# Side-chain changes in a minibinder against a RING-type E3 ubiquitin transferase

A tryptophan projects from a strand at the binding site of the target, a RING-type E3 ubiquitin transferase from *Emiliania huxleyi*. A 70-residue minibinder faces it and the neighbouring leucines and prolines, mainly with its second and third helices. All structures and binding effects below are model predictions, not experimental findings.

Target sequence: MGNASSTTDEPGNRSRSPQAARLQAREVTPLELLLLREFVEQHLQQSRDGASAGEIEQRTAAWTVTDVGKLPEELRTCCVCLEDVCAGQPVRTLPCLHTFHAQCAEEWLKKKKTCPLCQFDIVDGADGGSSSQEA

Starting binder: QSKKEILIRIASELIEELKSKEGKMSAFIKNIEKRLKRIAKEHEDEDSEEAIKMLIRMIIILFNILEDLQ

Each step mutates the template, the best binder so far, which is replaced only when a variant improves on it.

## A to P at position 27, N to A at position 64

P27 with A64 appears, in the model, to impair binding. Binder A27, in helix 2, makes a backbone hydrogen bond with target Q58, and binder N64, in helix 3, rests on target W63. The variant cannot be placed reliably. Proline lacks an amide hydrogen and may disturb the backbone pairing.

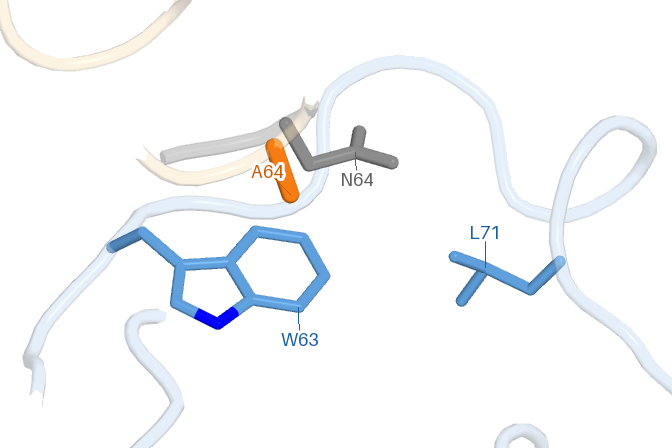
N to A at position 64 near target W63 and L71, overlaid on the template pose, with the old side chain gray, the new orange and the target blue. Only one of the repeated predictions is pictured each time, with dashes for its possible hydrogen bonds; the text goes by what most predictions agree on, which may be fewer bonds.

## M to N at position 25, N to I at position 64

Against the template, the N25 and I64 variant is predicted to bind more weakly, with no dependable pose. Binder M25 reaches from a loop to target A61, a nonpolar contact that asparagine may serve poorly. Branched isoleucine could also crowd target W63.

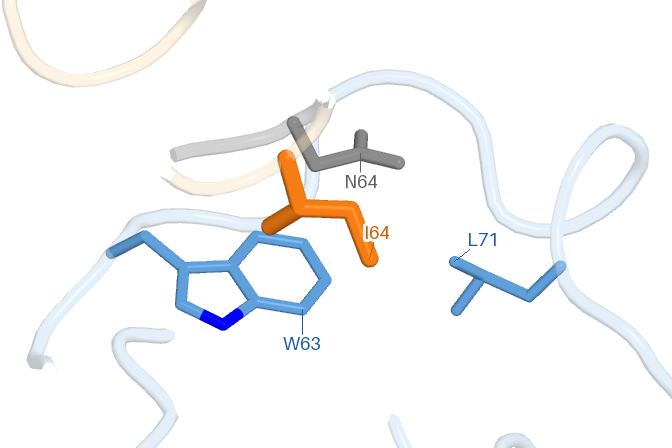
N to I at position 64 near target W63 and L71, overlaid on the template pose.

## I to L at position 32, R to Q at position 38, E to S at position 67

Placed in the template, these mutations shift predicted binding unfavorably and leave the pose uncertain. Only binder I32 has a steady contact beforehand, with target P95, so leucine's different branching is a possible cause.

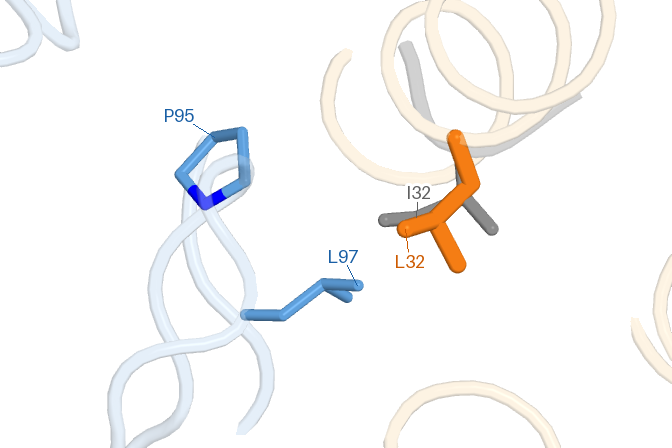
I to L at position 32 beside target P95 and L97.

## N to Y at position 31, N to G at position 64

Y31 with G64 appears to improve predicted binding and becomes the template. In helix 2, binder N31 touches only target P95, whereas tyrosine's broad ring also reaches F120 and A126. Glycine nearly vacates target W63, which binder I61 now contacts, and binder R35 gains a hydrogen bond to the target C96 backbone. Either mutation may contribute.

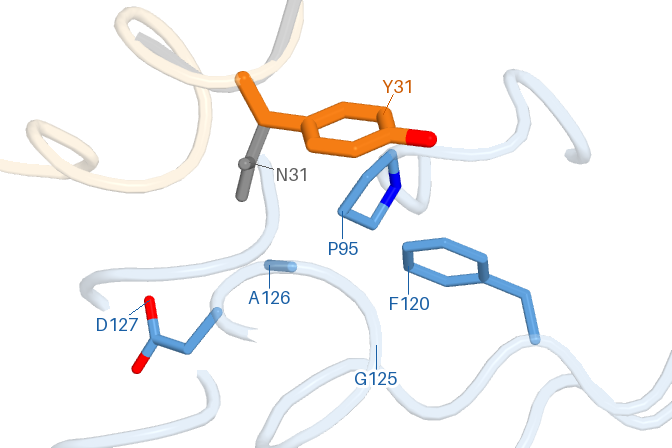
N to Y at position 31 among target P95, F120 and A126.

## I to E at position 61, E to V at position 67

Compared with the template, this variant is expected to bind far more weakly, and its placement is unresolved. Binder I61 sits among target W63, L75, T93 and L97, where burying a carboxylate is probably costly. Binder E67 only grazes target T66.

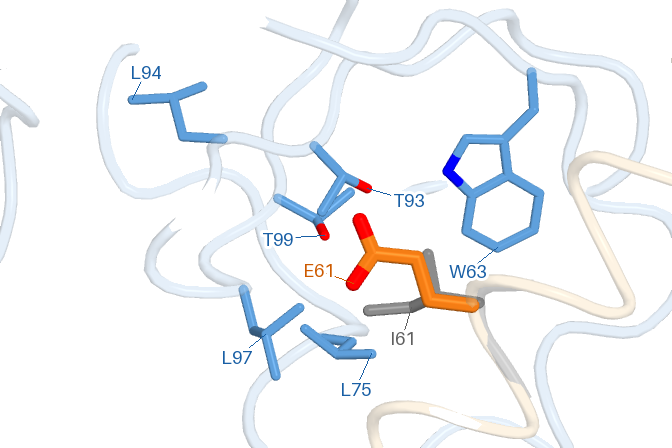
I to E at position 61 among target W63, L75, T93 and L97, overlaid on the template pose.

## K to A at position 24, A to I at position 27, E to D at position 67

Introduced together, these mutations shift computed binding sharply for the worse, without a settled pose. Binder A27 lies against target R59, while binder K24 and E67 only brush target E57 and T66. Losing a positive charge near E57 might matter, but the contacts identify no cause.

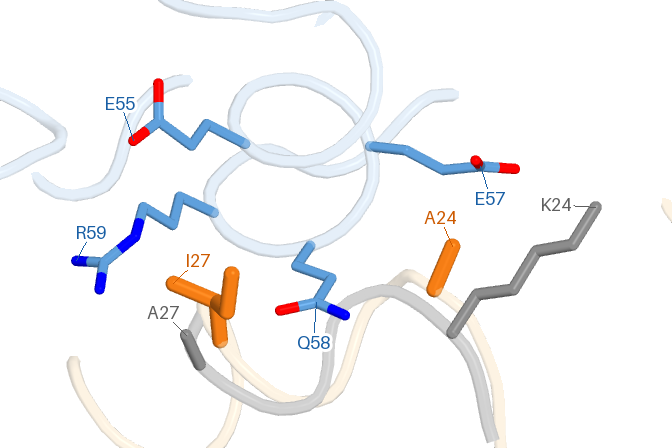
A to I at position 27 and K to A at position 24 near target E57, Q58 and R59, overlaid on the template pose.

## I to L at positions 32 and 61

The leucine pair appears to impair modelled binding and yields no reliable complex. Binder I32 covers target P95 and L97, and binder I61 fills the adjacent patch. Both remain hydrophobic, suggesting a problem of shape, and L32 has now featured in two weaker variants.

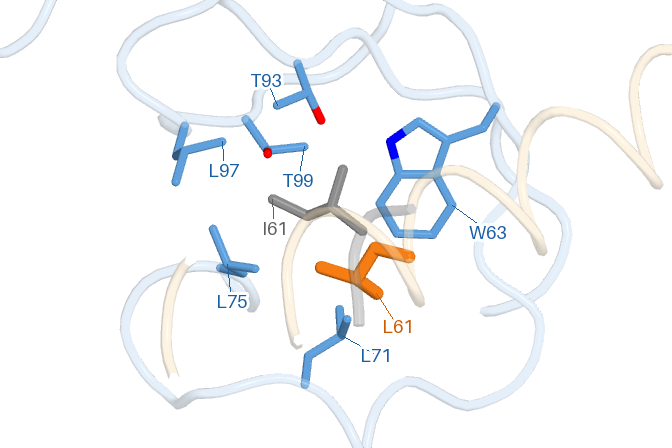
I to L at position 61 among target W63, L75 and L97, overlaid on the template pose.

## Y to I at position 31, I to S at position 61

Relative to the template, this variant is predicted to bind much more weakly, in no well-defined position. Isoleucine lacks tyrosine's reach toward target F120, and small, polar serine probably leaves target L75 and L97 uncovered.

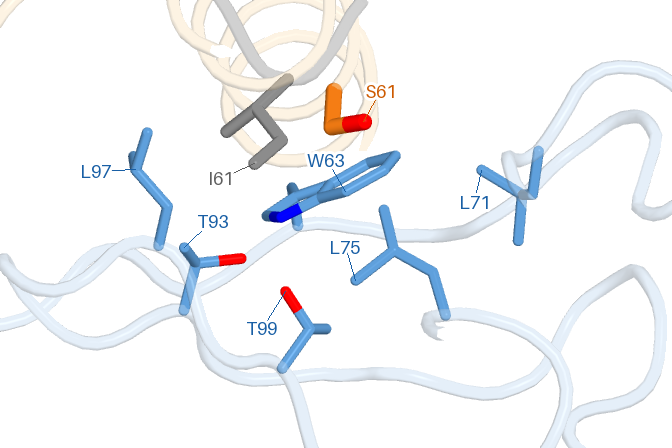
I to S at position 61 among target W63, L75 and L97, overlaid on the template pose.

## F to H at position 28, M to E at position 54, R to H at position 57

In the template, these mutations cause a large unfavorable shift in predicted binding, and the pose becomes doubtful. Binder F28 spans target R59 to A61 and T93 to P95. Binder M54 and R57 lie on target L97, with R57 also forming a salt bridge to target E74. Reduced nonpolar cover and loss of that bridge could both contribute.

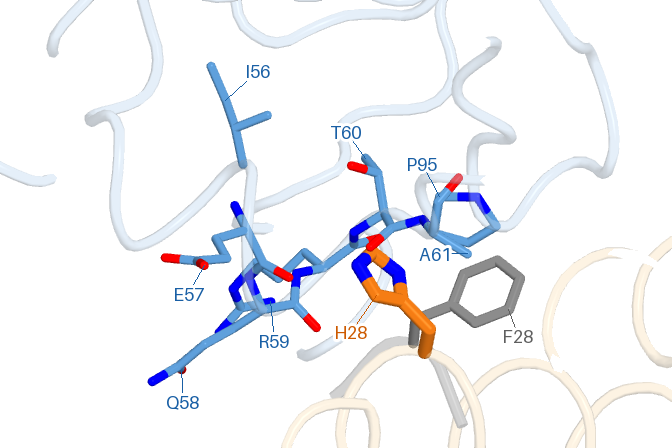
F to H at position 28 near target R59, A61 and P95, overlaid on the template pose.

## F to L at position 28, I to V at position 32, R to Q at position 57

This set appears to impair predicted binding severely, with no trustworthy placement. The smaller binder L28 and V32 may underfill the surface around target P95, and neutral glutamine cannot form a salt bridge with target E74.

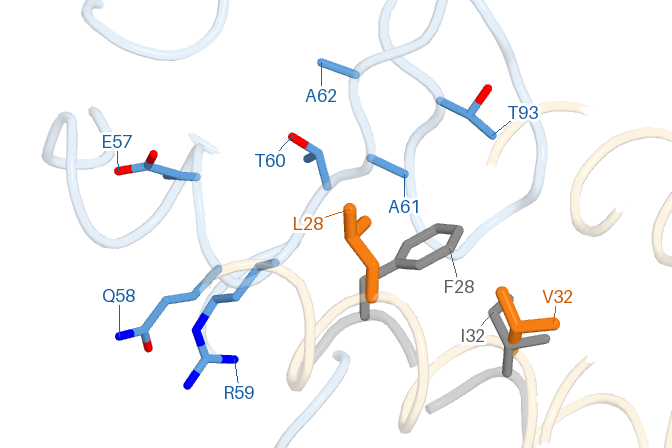
F to L at position 28 and I to V at position 32 near target R59, A61 and T93, overlaid on the template pose.

## F to Y at position 28, R to I at position 35

Beside the template, this variant is computed to bind far more weakly and lacks a clear pose. Tyrosine's hydroxyl may find no partner where binder F28 sits. Isoleucine's side chain cannot replace the hydrogen bonds from binder R35 to the target P95 and C96 backbone.

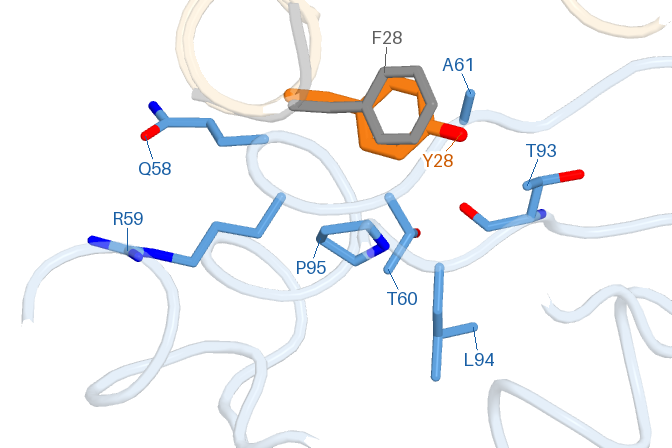
F to Y at position 28 near target T93, L94 and P95, overlaid on the template pose.

## Y to L at position 31, I to L at position 61

Placed in the template, L31 and L61 leave predicted binding about where it was, so neither is kept. Binder L61 retains isoleucine's partners, while binder L31 holds target P95 but loses F120 and A126. Contacts elsewhere are both gained and lost. Tyrosine's extra reach thus seems dispensable here, and the tolerance of L61 casts further suspicion on L32.

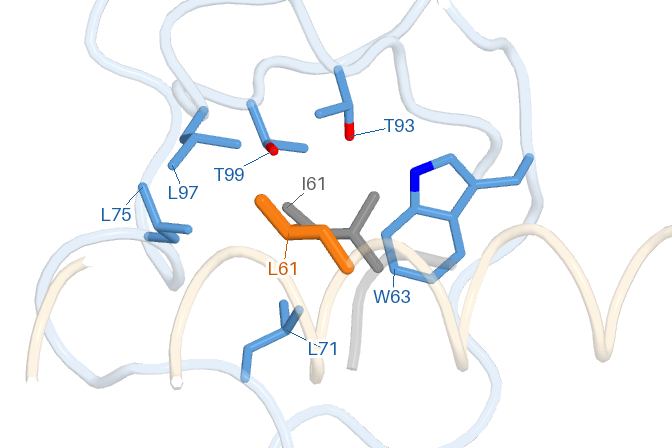
I to L at position 61 among target W63, L75, T93 and L97.

## K to D at position 24, K to R at position 34

D24 with R34 appears to impair modelled binding greatly, leaving the complex poorly defined. Binder K34 has no steady contact in this template. Binder K24 skims target E57, which an aspartate could repel.

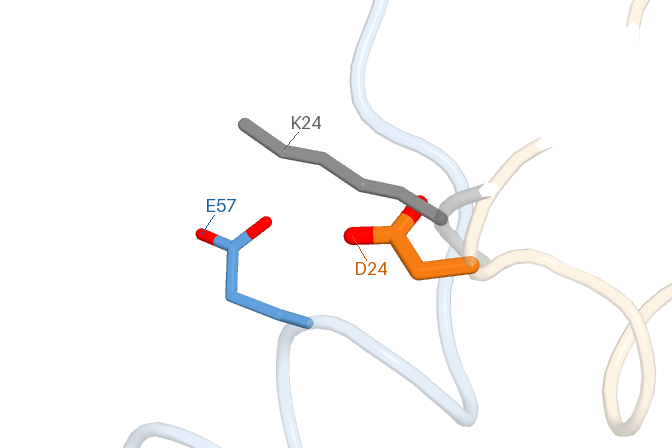
K to D at position 24 beside target E57.

## M to Y at position 25, D to M at position 68

Against the template, this variant is expected to bind much more weakly, with uncertain placement. Binder M25 touches target A61, and binder D68 meets target W63 and T64. Both replacements are bulkier and may not fit along this strand.

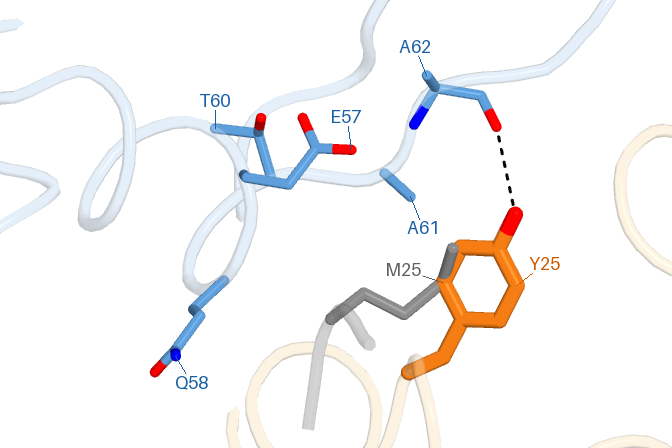
M to Y at position 25 near target T60, A61 and A62.

## M to F at position 58, E to R at position 67

Together, F58 and R67 shift predicted binding strongly downward, and no pose is convincing. A rigid ring may fit target L97 less well than flexible binder M58. The charge reversal near target T66 could also matter.

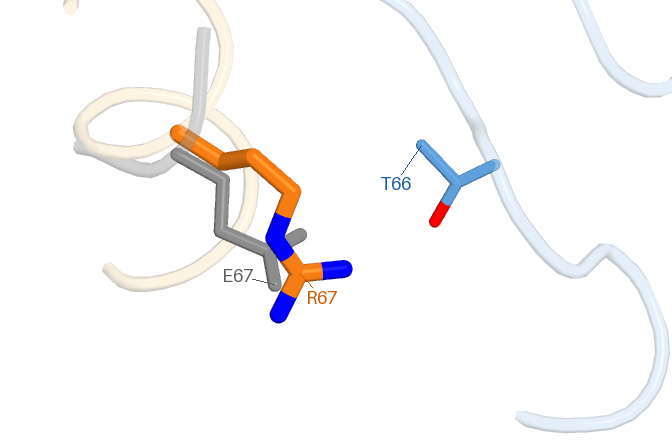
E to R at position 67 beside target T66, overlaid on the template pose.

## K to R at position 34, D to S at position 68

R34 with S68 appears to improve predicted binding, and both enter the template. Binder S68 still touches target W63 and hydrogen-bonds to the T64 backbone, which may suit a small hydroxyl better than a carboxylate. Binder R35 loses its bond to target C96. Binder R34 makes no steady contact, and its presence here points to D24 as the earlier liability.

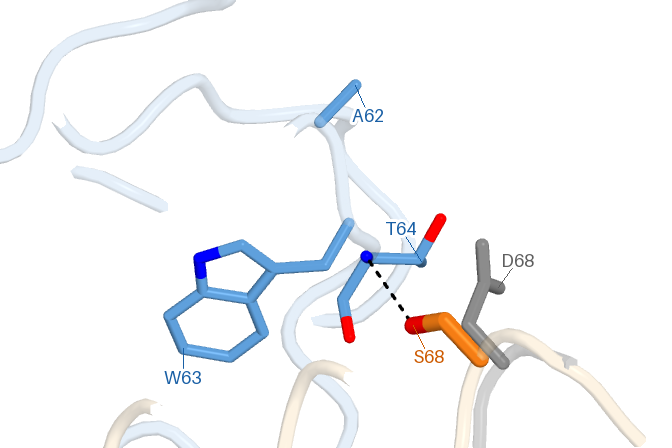
D to S at position 68 beside target A62, W63 and T64.

## G to T at position 23, F to W at position 28

Compared with the template, this variant is predicted to bind more tightly and replaces it. Binder W28 keeps phenylalanine's contacts and adds hydrogen bonding to the target T93 and L94 backbone, although binder I32 leaves target P95. The indole plausibly combines a large ring with a well-placed donor, as histidine, leucine and tyrosine may not. Binder T23 has no steady contact, but an indirect effect remains possible.

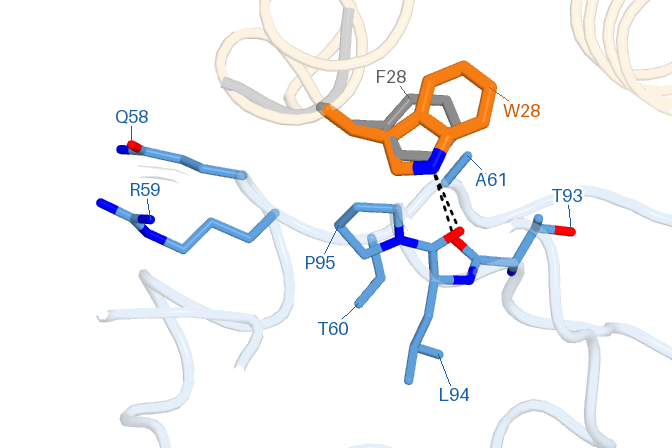
F to W at position 28 among target R59, A61, T93, L94 and P95.

## S to V at position 26, A to I at position 27, I to V at position 60

Added to the template, these mutations shift predicted binding favorably and are kept. Binder V26 still skims target Q58, binder I27 keeps its backbone bond to Q58 and contact with R59, and binder V60 stays on target P72. Binder R57 stops packing against target E74. These contacts do not explain the gain, though I27 is evidently acceptable in this background.

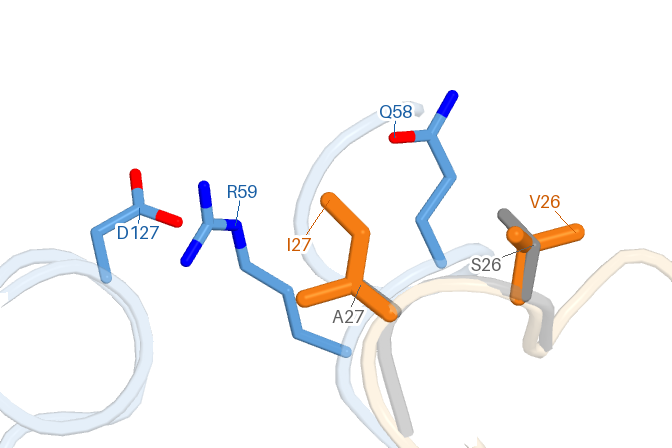
A to I at position 27 and S to V at position 26 near target Q58 and R59.

## The resulting design

The best design carries T23, V26, I27, W28, Y31, R34, V60, G64 and S68. It is predicted to bind far better than the starting binder, with a confidently modelled interface.

Final binder: QSKKEILIRIASELIEELKSKETKMVIWIKYIERRLKRIAKEHEDEDSEEAIKMLIRMIVILFGILESLQ

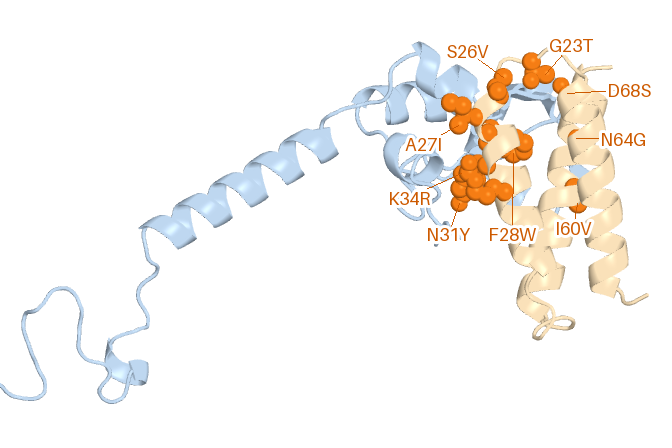
The final complex, with the target pale blue, the binder pale orange and side chains that differ from the start as orange spheres.

## What the target wants from a binder

The predictions favor two anchors. Tryptophan at binder position 28 lies between target R59 to A61 and T93 to P95, with positions 27 and 28 bonded to the Q58 backbone. Isoleucine or leucine at binder position 61 covers target L75, T93 and L97.

Around these, the models favor binder tyrosine or leucine at 31 on target P95, M25 and I65 on target A61, V60 on target P72, and R57 on target L97. Beside target W63, they favor glycine at 64 and serine at 68. Binder K24 and E67, which finally contact target E57 and T66, seem worth preserving, as does I32.

The predictions discourage polar residues at binder position 61, histidine, leucine or tyrosine at 28, proline at 27, aspartate at 24, and added bulk at 25 or 68. Because every mutation is tested alongside others, each preference remains an inference.